Designing an antibody against a bacterial anti-sigma factor antagonist

How can an antibody grip a surface that mixes opposite charges with small, water-avoiding side chains? This site on a bacterial anti-sigma factor antagonist presents aspartates, arginines and nonpolar residues on helices, with loop backbone alongside. Every structure and outcome here is computed, and none is measured in the lab.

Target sequence: MFSMQLEPHGVVRLTGRLDASEADRAIDGLDAITGPVTLDCSNLEYISSAGLSVMLVTHRRLRAAGHALRLTNLQPRVRNVFTYAGLHRVLQIE

Starting antibody variable domains: VH: EVQLVESGGGLVKPGGSLKLSCAASGFTFSEYAMSWVRQTPEKRLEWVAMINDDGSDTYYPDSVKGRFTISRDNAKNTLYLQMSSLRSEDTAMYYCARRSPKGVFDYWGQGTLVTVSA VL: DIQMTQSPASQSASLGESVTITCLASQTIRKFLAWYQQKPGKSPQLLIYAASALFDGVPSRFSGSGSGTKFSFKISSLQAEDFVSYYCQQYFSLPLTFGGGTKLEIK

Predicted structure:
Amino acid sequence: MFSMQLEPHGVVRLTGRLDASEADRAIDGLDAITGPVTLDCSNLEYISSAGLSVMLVTHRRLRAAGHALRLTNLQPRVRNVFTYAGLHRVLQIE
Amino acid sequence: EVQLVESGGGLVKPGGSLKLSCAASGFTFSEYAMSWVRQTPEKRLEWVAMINDDGSDTYYPDSVKGRFTISRDNAKNTLYLQMSSLRSEDTAMYYCARRSPKGVFDYWGQGTLVTVSA
Amino acid sequence: DIQMTQSPASQSASLGESVTITCLASQTIRKFLAWYQQKPGKSPQLLIYAASALFDGVPSRFSGSGSGTKFSFKISSLQAEDFVSYYCQQYFSLPLTFGGGTKLEIK
């Protein structure tokens, strides 16, 4: 099950499993948010290649609008997926 | 009301340099990303530079990268474009444009003309 | 880079008619498409963003639709001040790119 919850100060909390079945809904939800975005990934348990694509597409779109995308609190296993894919060099992961 | 007023355009030879200014008023300048957009004699619109709200990030298309520098002075509510190594294809009306939070150009100045010819 | 192909380059129409202008993106831009109006001797002015949302103060005779790669812009019940130029623009990714423009002329 995957969910996104908008919190104060431009934070979006990600919960559950972001896979191909959830990717379109995740993009639509992130498209609705204006301004800089911080993703709180503390409850993000799993991410697929489709989920990584959501992050890249959102990063590029926010950059085109003059805004940053930041990812925080990645769990170790999920962080390793980003690192293996080389995305730690492209995305702002804290 | 939002106002953007460009200045600094003129006639310059190829290889020359020119610095454009844009005076902003009617909004909190430091809260907005800003861009320069040019319109060629053929009426094509081309984005040429973007700077975020505090000036920490700048972006350029390949056609001007390395030759143009966008900057801002938030204390003076002023946007700048330093142009160098100018070419004839840089001849255009240069507009200062404000970026809305959604990333569109919601307000534009009236432009300043840059002509590059031998 | 995302190329925006706008058609037609020019269009003639009469007062009170409707016209439709089309923009095609070379890659998906989802809904991140804006339309601008430019009067002779003036700068562009935002009309529509997010493919279909009217900017504040824009008359309801202007409308937009589409998503992905195909977009349409329509002016219903043309008025004399509408016979000017129109541009689409994608703001999905850098570099930001514009369509080639459409000049609308009175018959």

Numbering runs sequentially along each chain. Antibody residues are marked heavy or light, and all others belong to the target. Each trial is compared with the current lead, initially the starting design.

1. What does light R30K + F92N do? Light Arg30 touches Ile27 and forms a salt bridge with Asp31, close to the like-charged Arg61, while light Phe92 rests on Val57. The variant ranks far lower, and no reliable binding arrangement emerges. Lysine keeps the charge, so the loss may reflect arginine's shape, the missing nonpolar ring, or both.

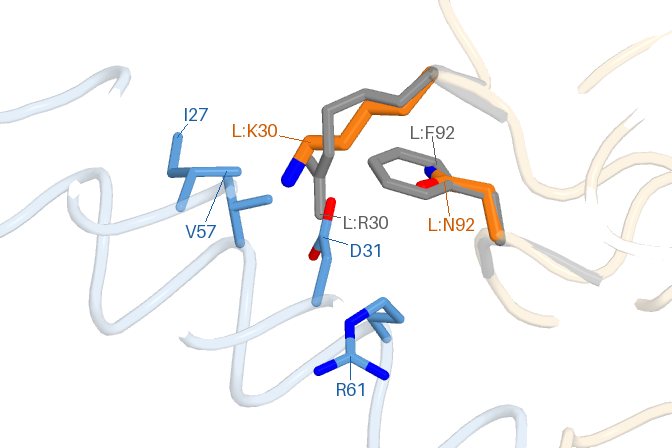
Light R30K + F92N overlaid on the earlier pose near Ile27, Asp31, Val57 and Arg61, with old side chains gray, new ones orange and target residues blue. In every panel, a dashed line is a polar contact in that particular model; the text counts only contacts that most of the models share.

2. How does heavy Y59F + light F32L fare? Heavy Tyr59 lies against Arg63, and light Phe32 against Asp31 and Arg61. Computed binding drops sharply, leaving the antibody's placement uncertain. One mutation removes a hydroxyl and the other an aromatic ring, and this trial cannot separate them.

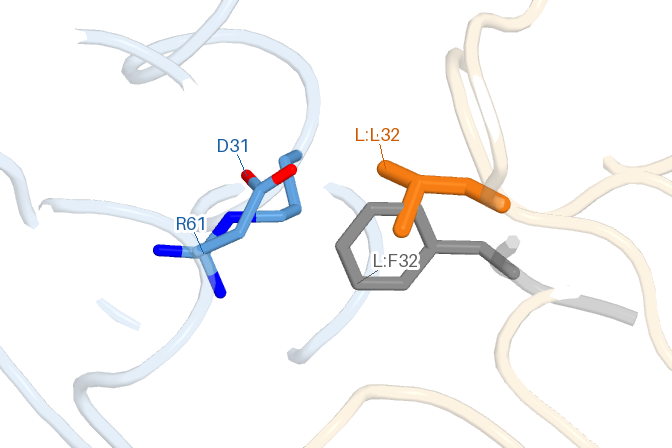
Light F32L with Asp31 and Arg61.

3. What follows from heavy G103P? Heavy Gly103, in the CDR-H3 loop, only grazes Ala65. The mutant ranks far worse and has no dependable fit. Proline adds bulk and restricts the backbone, so the loop may need glycine's small size or freedom to turn.

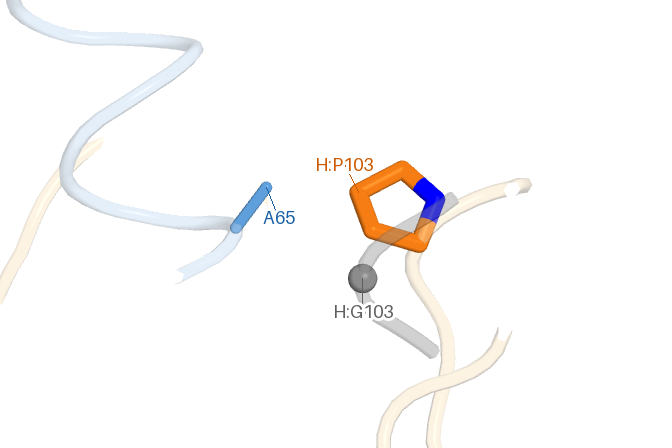
Heavy G103P beside Ala65.

4. What about heavy E31K + K102R? Heavy Glu31, in CDR-H1, has no lasting target contact, and heavy Lys102 touches Thr34. The pair ranks better and becomes the current lead. Heavy Lys31 also lacks a steady partner and heavy Arg102 still touches Thr34, so the contacts do not explain the gain.

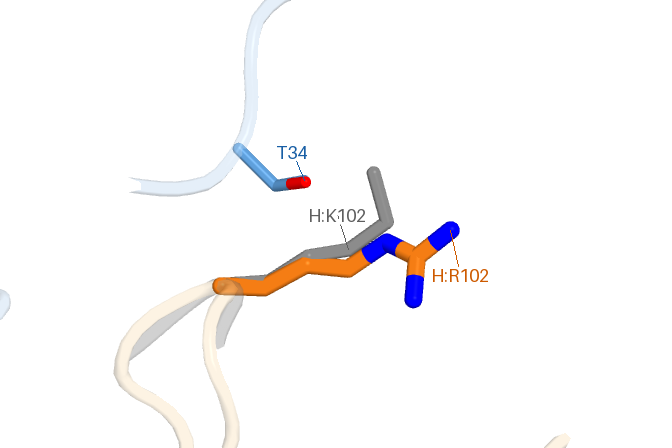
Heavy K102R beside Thr34.

5. How does light R30I + L94Q compare? Light Arg30 engages Ile27 and Asp31, while light Leu94 sits against Ala64. The combination is predicted to weaken binding greatly, and no clear complex forms in the model. Isoleucine cannot make the salt bridge, and glutamine brings a polar group to a nonpolar contact. Either could be costly.

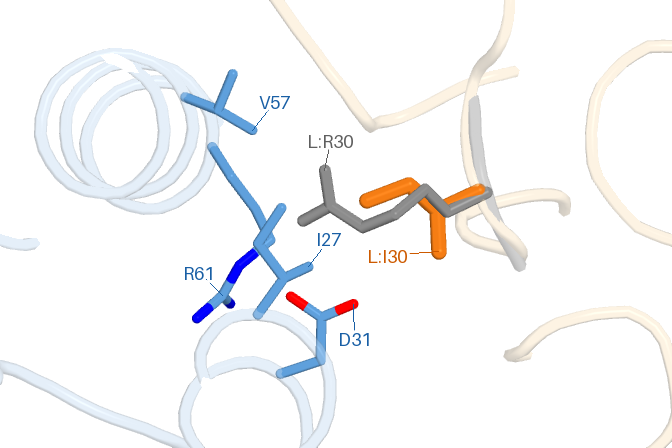
Light R30I overlaid on the earlier pose near Ile27, Asp31, Val57 and Arg61.

6. What happens with light F92M + L96T? In CDR-L3, light Phe92 meets Val57 and Arg61, and light Leu96 brushes Ala64. This variant ranks far lower, with its position unresolved. Flexible methionine may replace a flat ring poorly, or the smaller threonine may leave the loop less well supported.

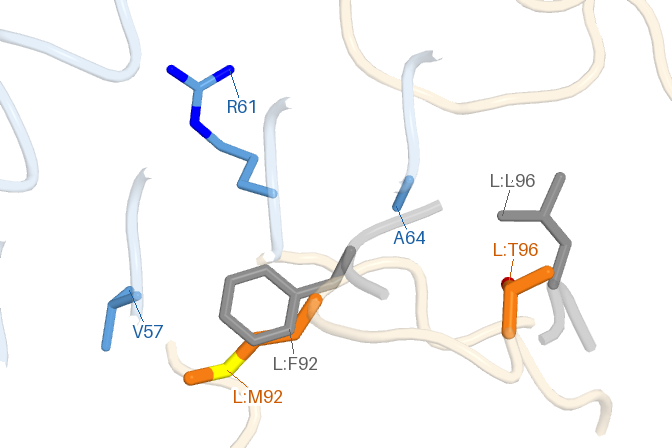
Light F92M + L96T with Val57, Arg61 and Ala64.

7. What is the effect of heavy P101A alone? The backbone of heavy Pro101 hydrogen-bonds to His67. Computed binding goes down. Yet alanine keeps that bond and adds a backbone bond to Gly35, while heavy Met50 gains contact with Ala64 and heavy Arg99 with Ala65. Proline's rigidity may be worth more than these additions.

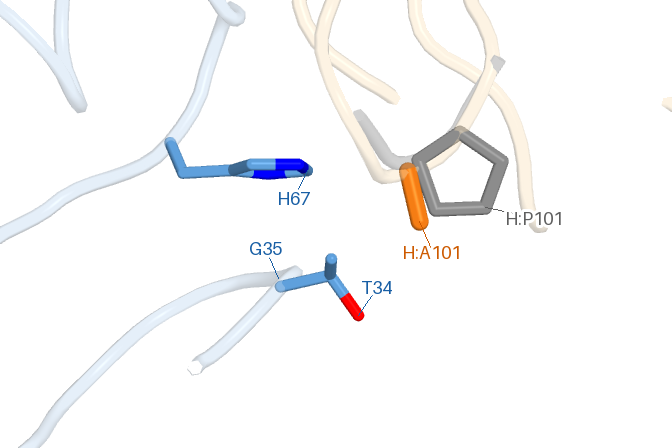
Heavy P101A with Thr34, Gly35 and His67.

8. Where does heavy Y59F + R102D land? Heavy Tyr59 touches Arg63, and heavy Arg102 touches Thr34. The ranking is about the same, and the current lead stays. Both replacements keep those contacts, suggesting that neither the hydroxyl nor the positive charge is essential. That makes light F32L the likelier cause in trial 2.

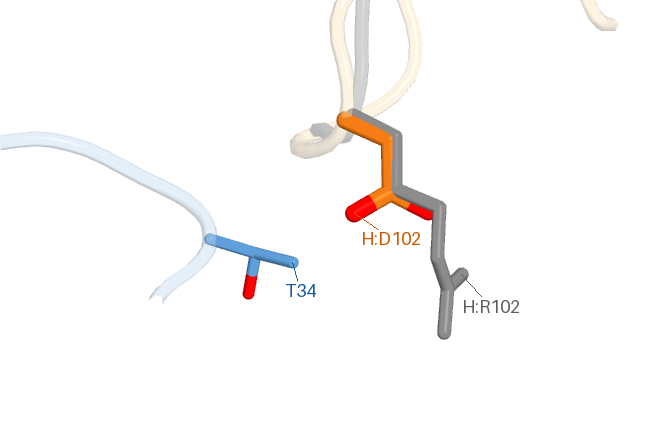
Heavy R102D beside Thr34.

9. What comes of light R30S + F92H? Light Arg30 reaches Ile27 and Asp31, and light Phe92 covers Val57 and Arg61. Computed binding falls steeply, without a trustworthy docking arrangement. Serine lacks arginine's reach and charge, and histidine is a more polar ring than phenylalanine, though their shares of the loss are unknown.

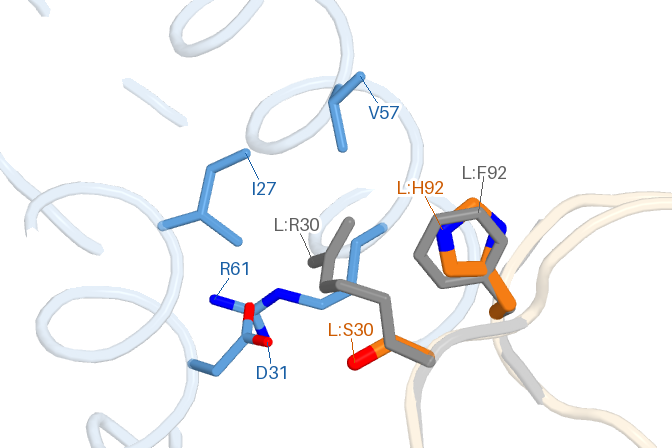
Light R30S + F92H overlaid on the earlier pose near Ile27, Asp31, Val57 and Arg61.

10. How does heavy Y59Q + light L96Y perform? Heavy Tyr59 leans on Arg63, while light Leu96 lies at the edge of Ala64. The pair ranks far worse and cannot be placed with confidence. Arg63 may favor an aromatic neighbor, or the bulkier light Tyr96 may crowd the interface.

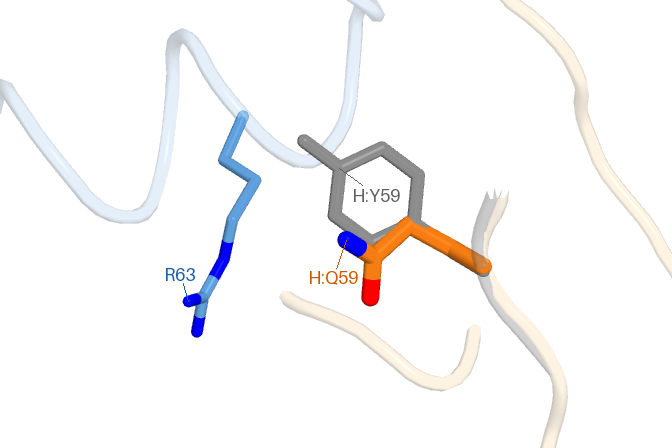
Heavy Y59Q overlaid on the earlier pose beside Arg63.

11. What does heavy R99Q + R102H bring? Heavy Arg99 hydrogen-bonds to the backbone of Ala64, and heavy Arg102 contacts Thr34. The pair ranks far higher and becomes the current lead. Glutamine keeps the hydrogen bond and histidine the Thr34 contact. Shedding positive charge near an arginine-rich helix might help, but trial 4 gained while adding such charge elsewhere, and neither mutation is tested alone.

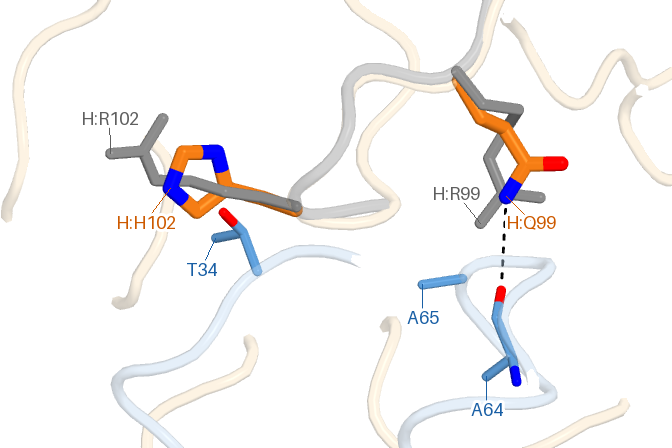
Heavy R99Q + R102H with Thr34, Ala64 and Ala65.

12. What results from heavy P101A + light F32K? Heavy Pro101 bonds through its backbone to His67, and light Phe32 lies across Asp31 and Arg61. Computed binding goes down a long way. The antibody shifts to a different pose, where heavy Ala101 touches Thr34 and Gly35 and forms a backbone bond with Thr34. Light Lys32 finds no steady partner, so the lost ring may compound the cost of removing proline.

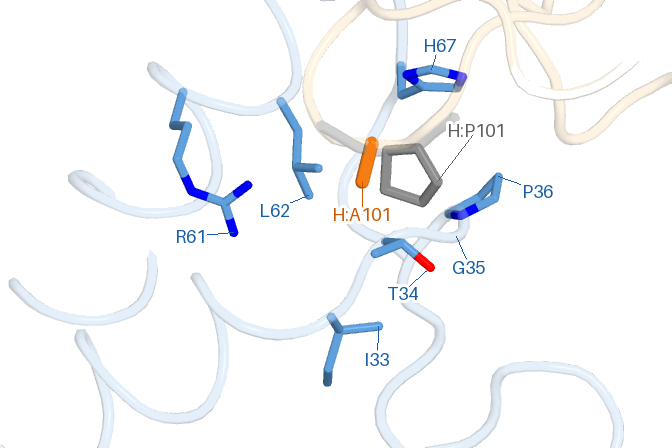
Heavy P101A, with the old binder overlaid on the new pose, near Thr34, Gly35, Arg61 and His67.

13. And heavy P101V + light F32E? The same proline and phenylalanine are replaced, with their contacts to His67, Asp31 and Arg61 at stake. The variant ranks far lower, and its binding geometry is uncertain. Valine lacks proline's backbone constraint, and glutamate, although it could attract Arg61, may be repelled by Asp31.

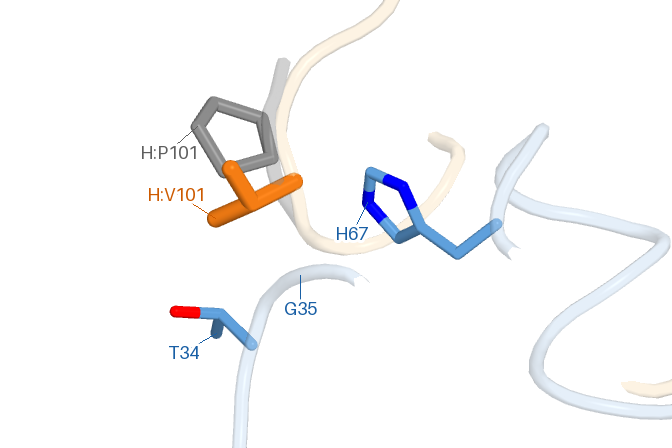
Heavy P101V overlaid on the earlier pose near Thr34, Gly35 and His67.

14. What does heavy M50L change? Heavy Met50, in CDR-H2, rests against Ala64 and Gly66. Computed binding holds roughly level, so methionine stays. Leucine only skims Arg63, Ala64 and Gly66, while heavy Pro101 gains a backbone bond to Gly35. A nonpolar side chain of similar size seems adequate here.

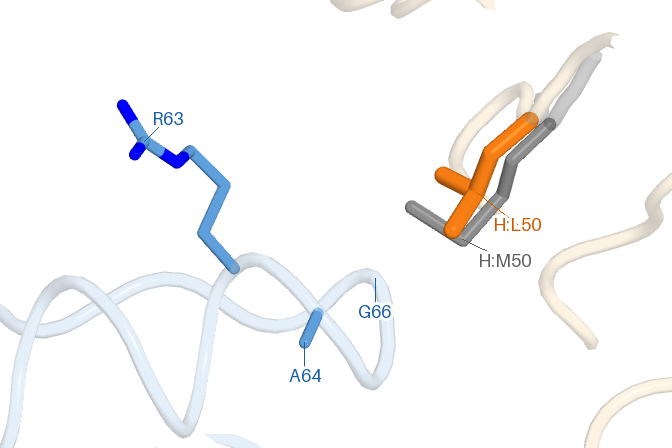
Heavy M50L with Arg63, Ala64 and Gly66.

15. How does light S93F turn out? Light Ser93, in CDR-L3, makes only glancing contact with Arg60 and Ala64. The mutation is predicted to strengthen binding and joins the current lead. The new ring lies against Val57, Arg60 and Arg61, and light Phe92 picks up contact with Arg61. Phenylalanine probably covers the valine and the arginines' hydrocarbon stems, which serine is too small to do.

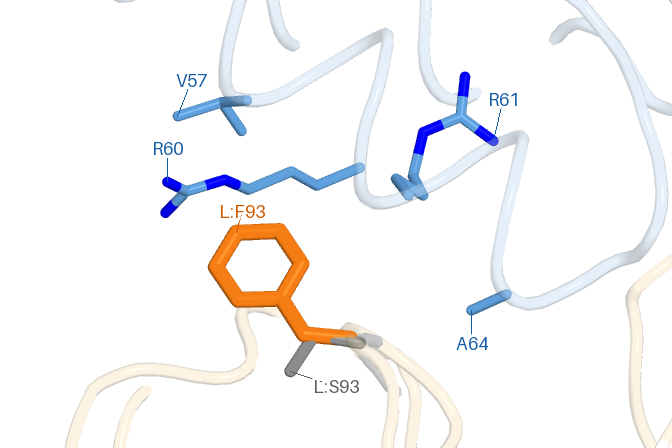
Light S93F with Val57, Arg60, Arg61 and Ala64.

16. What happens with light F32R? Light Phe32 spans Asp31 and Arg61. The mutant ranks worse. Arginine forms a salt bridge with Asp31 and a hydrogen bond to its backbone, but also presses against the like-charged Arg61, and light Phe92 loses Val57. An uncharged ring seems to suit this spot between opposite charges better.

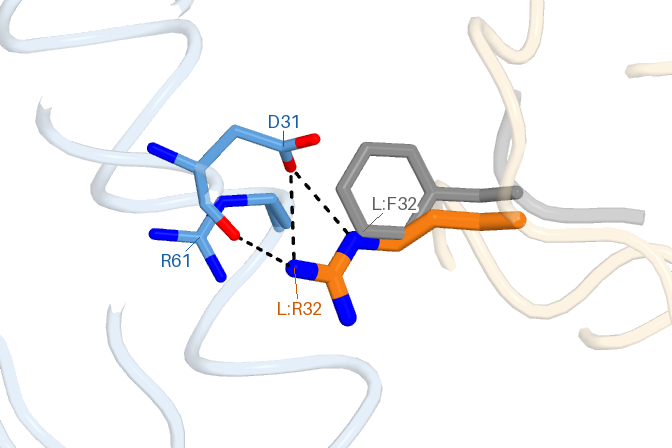
Light F32R with Asp31 and Arg61.

17. How does heavy M50F + N52W rank? Heavy Met50 contacts Ala64 and Gly66, and heavy Asn52 just reaches Gly66. It ranks far lower, with no convincing complex. Both replacements are bulky rings, and there may be too little room for one or both beside the target's backbone.

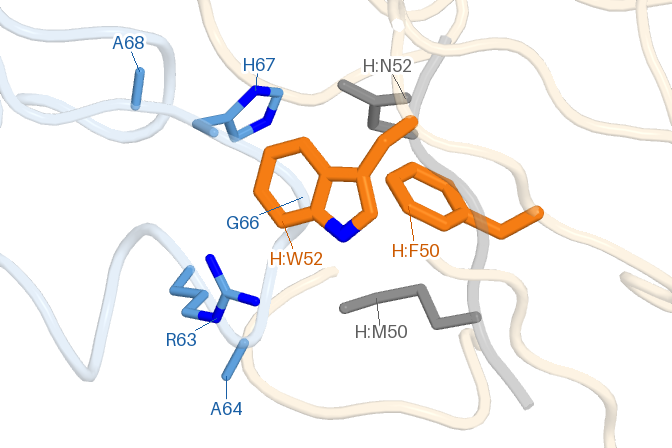
Heavy M50F + N52W with Arg63, Ala64, Gly66, His67 and Ala68.

18. What does light R30Y do? Light Arg30 touches Ile27 and now forms salt bridges with Asp28 and Asp31. Predicted binding weakens greatly, and no settled pose is found. Tyrosine cannot supply the salt bridges. Since the variant containing lysine also ranked far lower, arginine's broad charged tip may matter along with the charge itself.

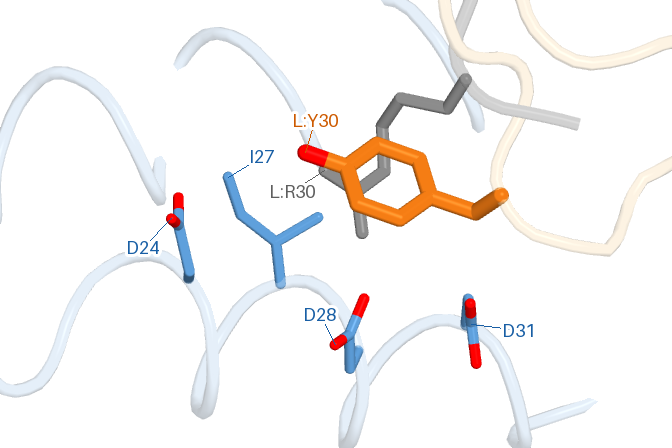
Light R30Y with Asp24, Ile27, Asp28 and Asp31.

The best design is the lead from trial 15, carrying heavy E31K + R99Q + K102H and light S93F. It ranks far better than the start, and its interface is predicted with confidence.

Final sequences: VH: EVQLVESGGGLVKPGGSLKLSCAASGFTFSKYAMSWVRQTPEKRLEWVAMINDDGSDTYYPDSVKGRFTISRDNAKNTLYLQMSSLRSEDTAMYYCARQSPHGVFDYWGQGTLVTVSA VL: DIQMTQSPASQSASLGESVTITCLASQTIRKFLAWYQQKPGKSPQLLIYAASALFDGVPSRFSGSGSGTKFSFKISSLQAEDFVSYYCQQYFFLPLTFGGGTKLEIK

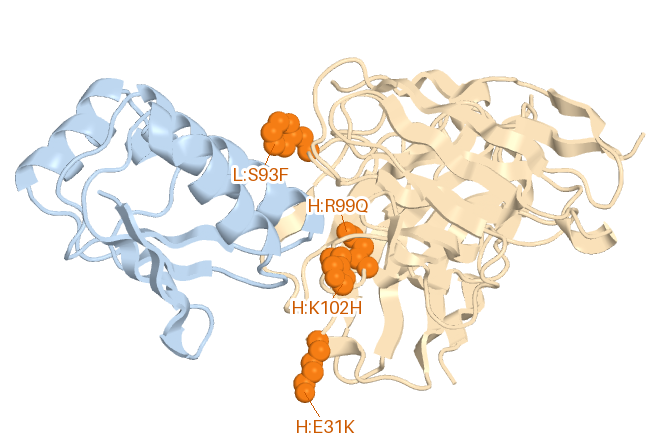
The final complex, with the target pale blue, the binder pale orange and side chains that differ from the start as orange spheres.

What does this target want? On the light chain, the predictions favor Arg30 facing Ile27, Asp28 and Asp31, and uncharged aromatic rings at 32, 92 and 93 covering Asp31, Val57, Arg60 and Arg61. Nonpolar light Leu94 sits against Arg63 and Ala64. The evidence for light 92 and 94 comes only from paired mutations.

On the heavy chain, they favor a medium nonpolar residue at 50 beside Ala64 and Gly66, and a ring at 59 against Arg63. In CDR-H3, Gln99 bonds to the Ala64 backbone, rigid Pro101 bonds to His67, and Gly103 is preferred to proline. Heavy 102 keeps its Thr34 contact with varied side chains, and histidine ranks best, in combination with Gln99.

The predictions argue against replacing light Arg30 or heavy Pro101, putting a charge at light 32, or enlarging heavy 50 and 52 together. They also show that an added hydrogen bond or salt bridge can come with a lower rank, so each must be weighed against what the old residue provided.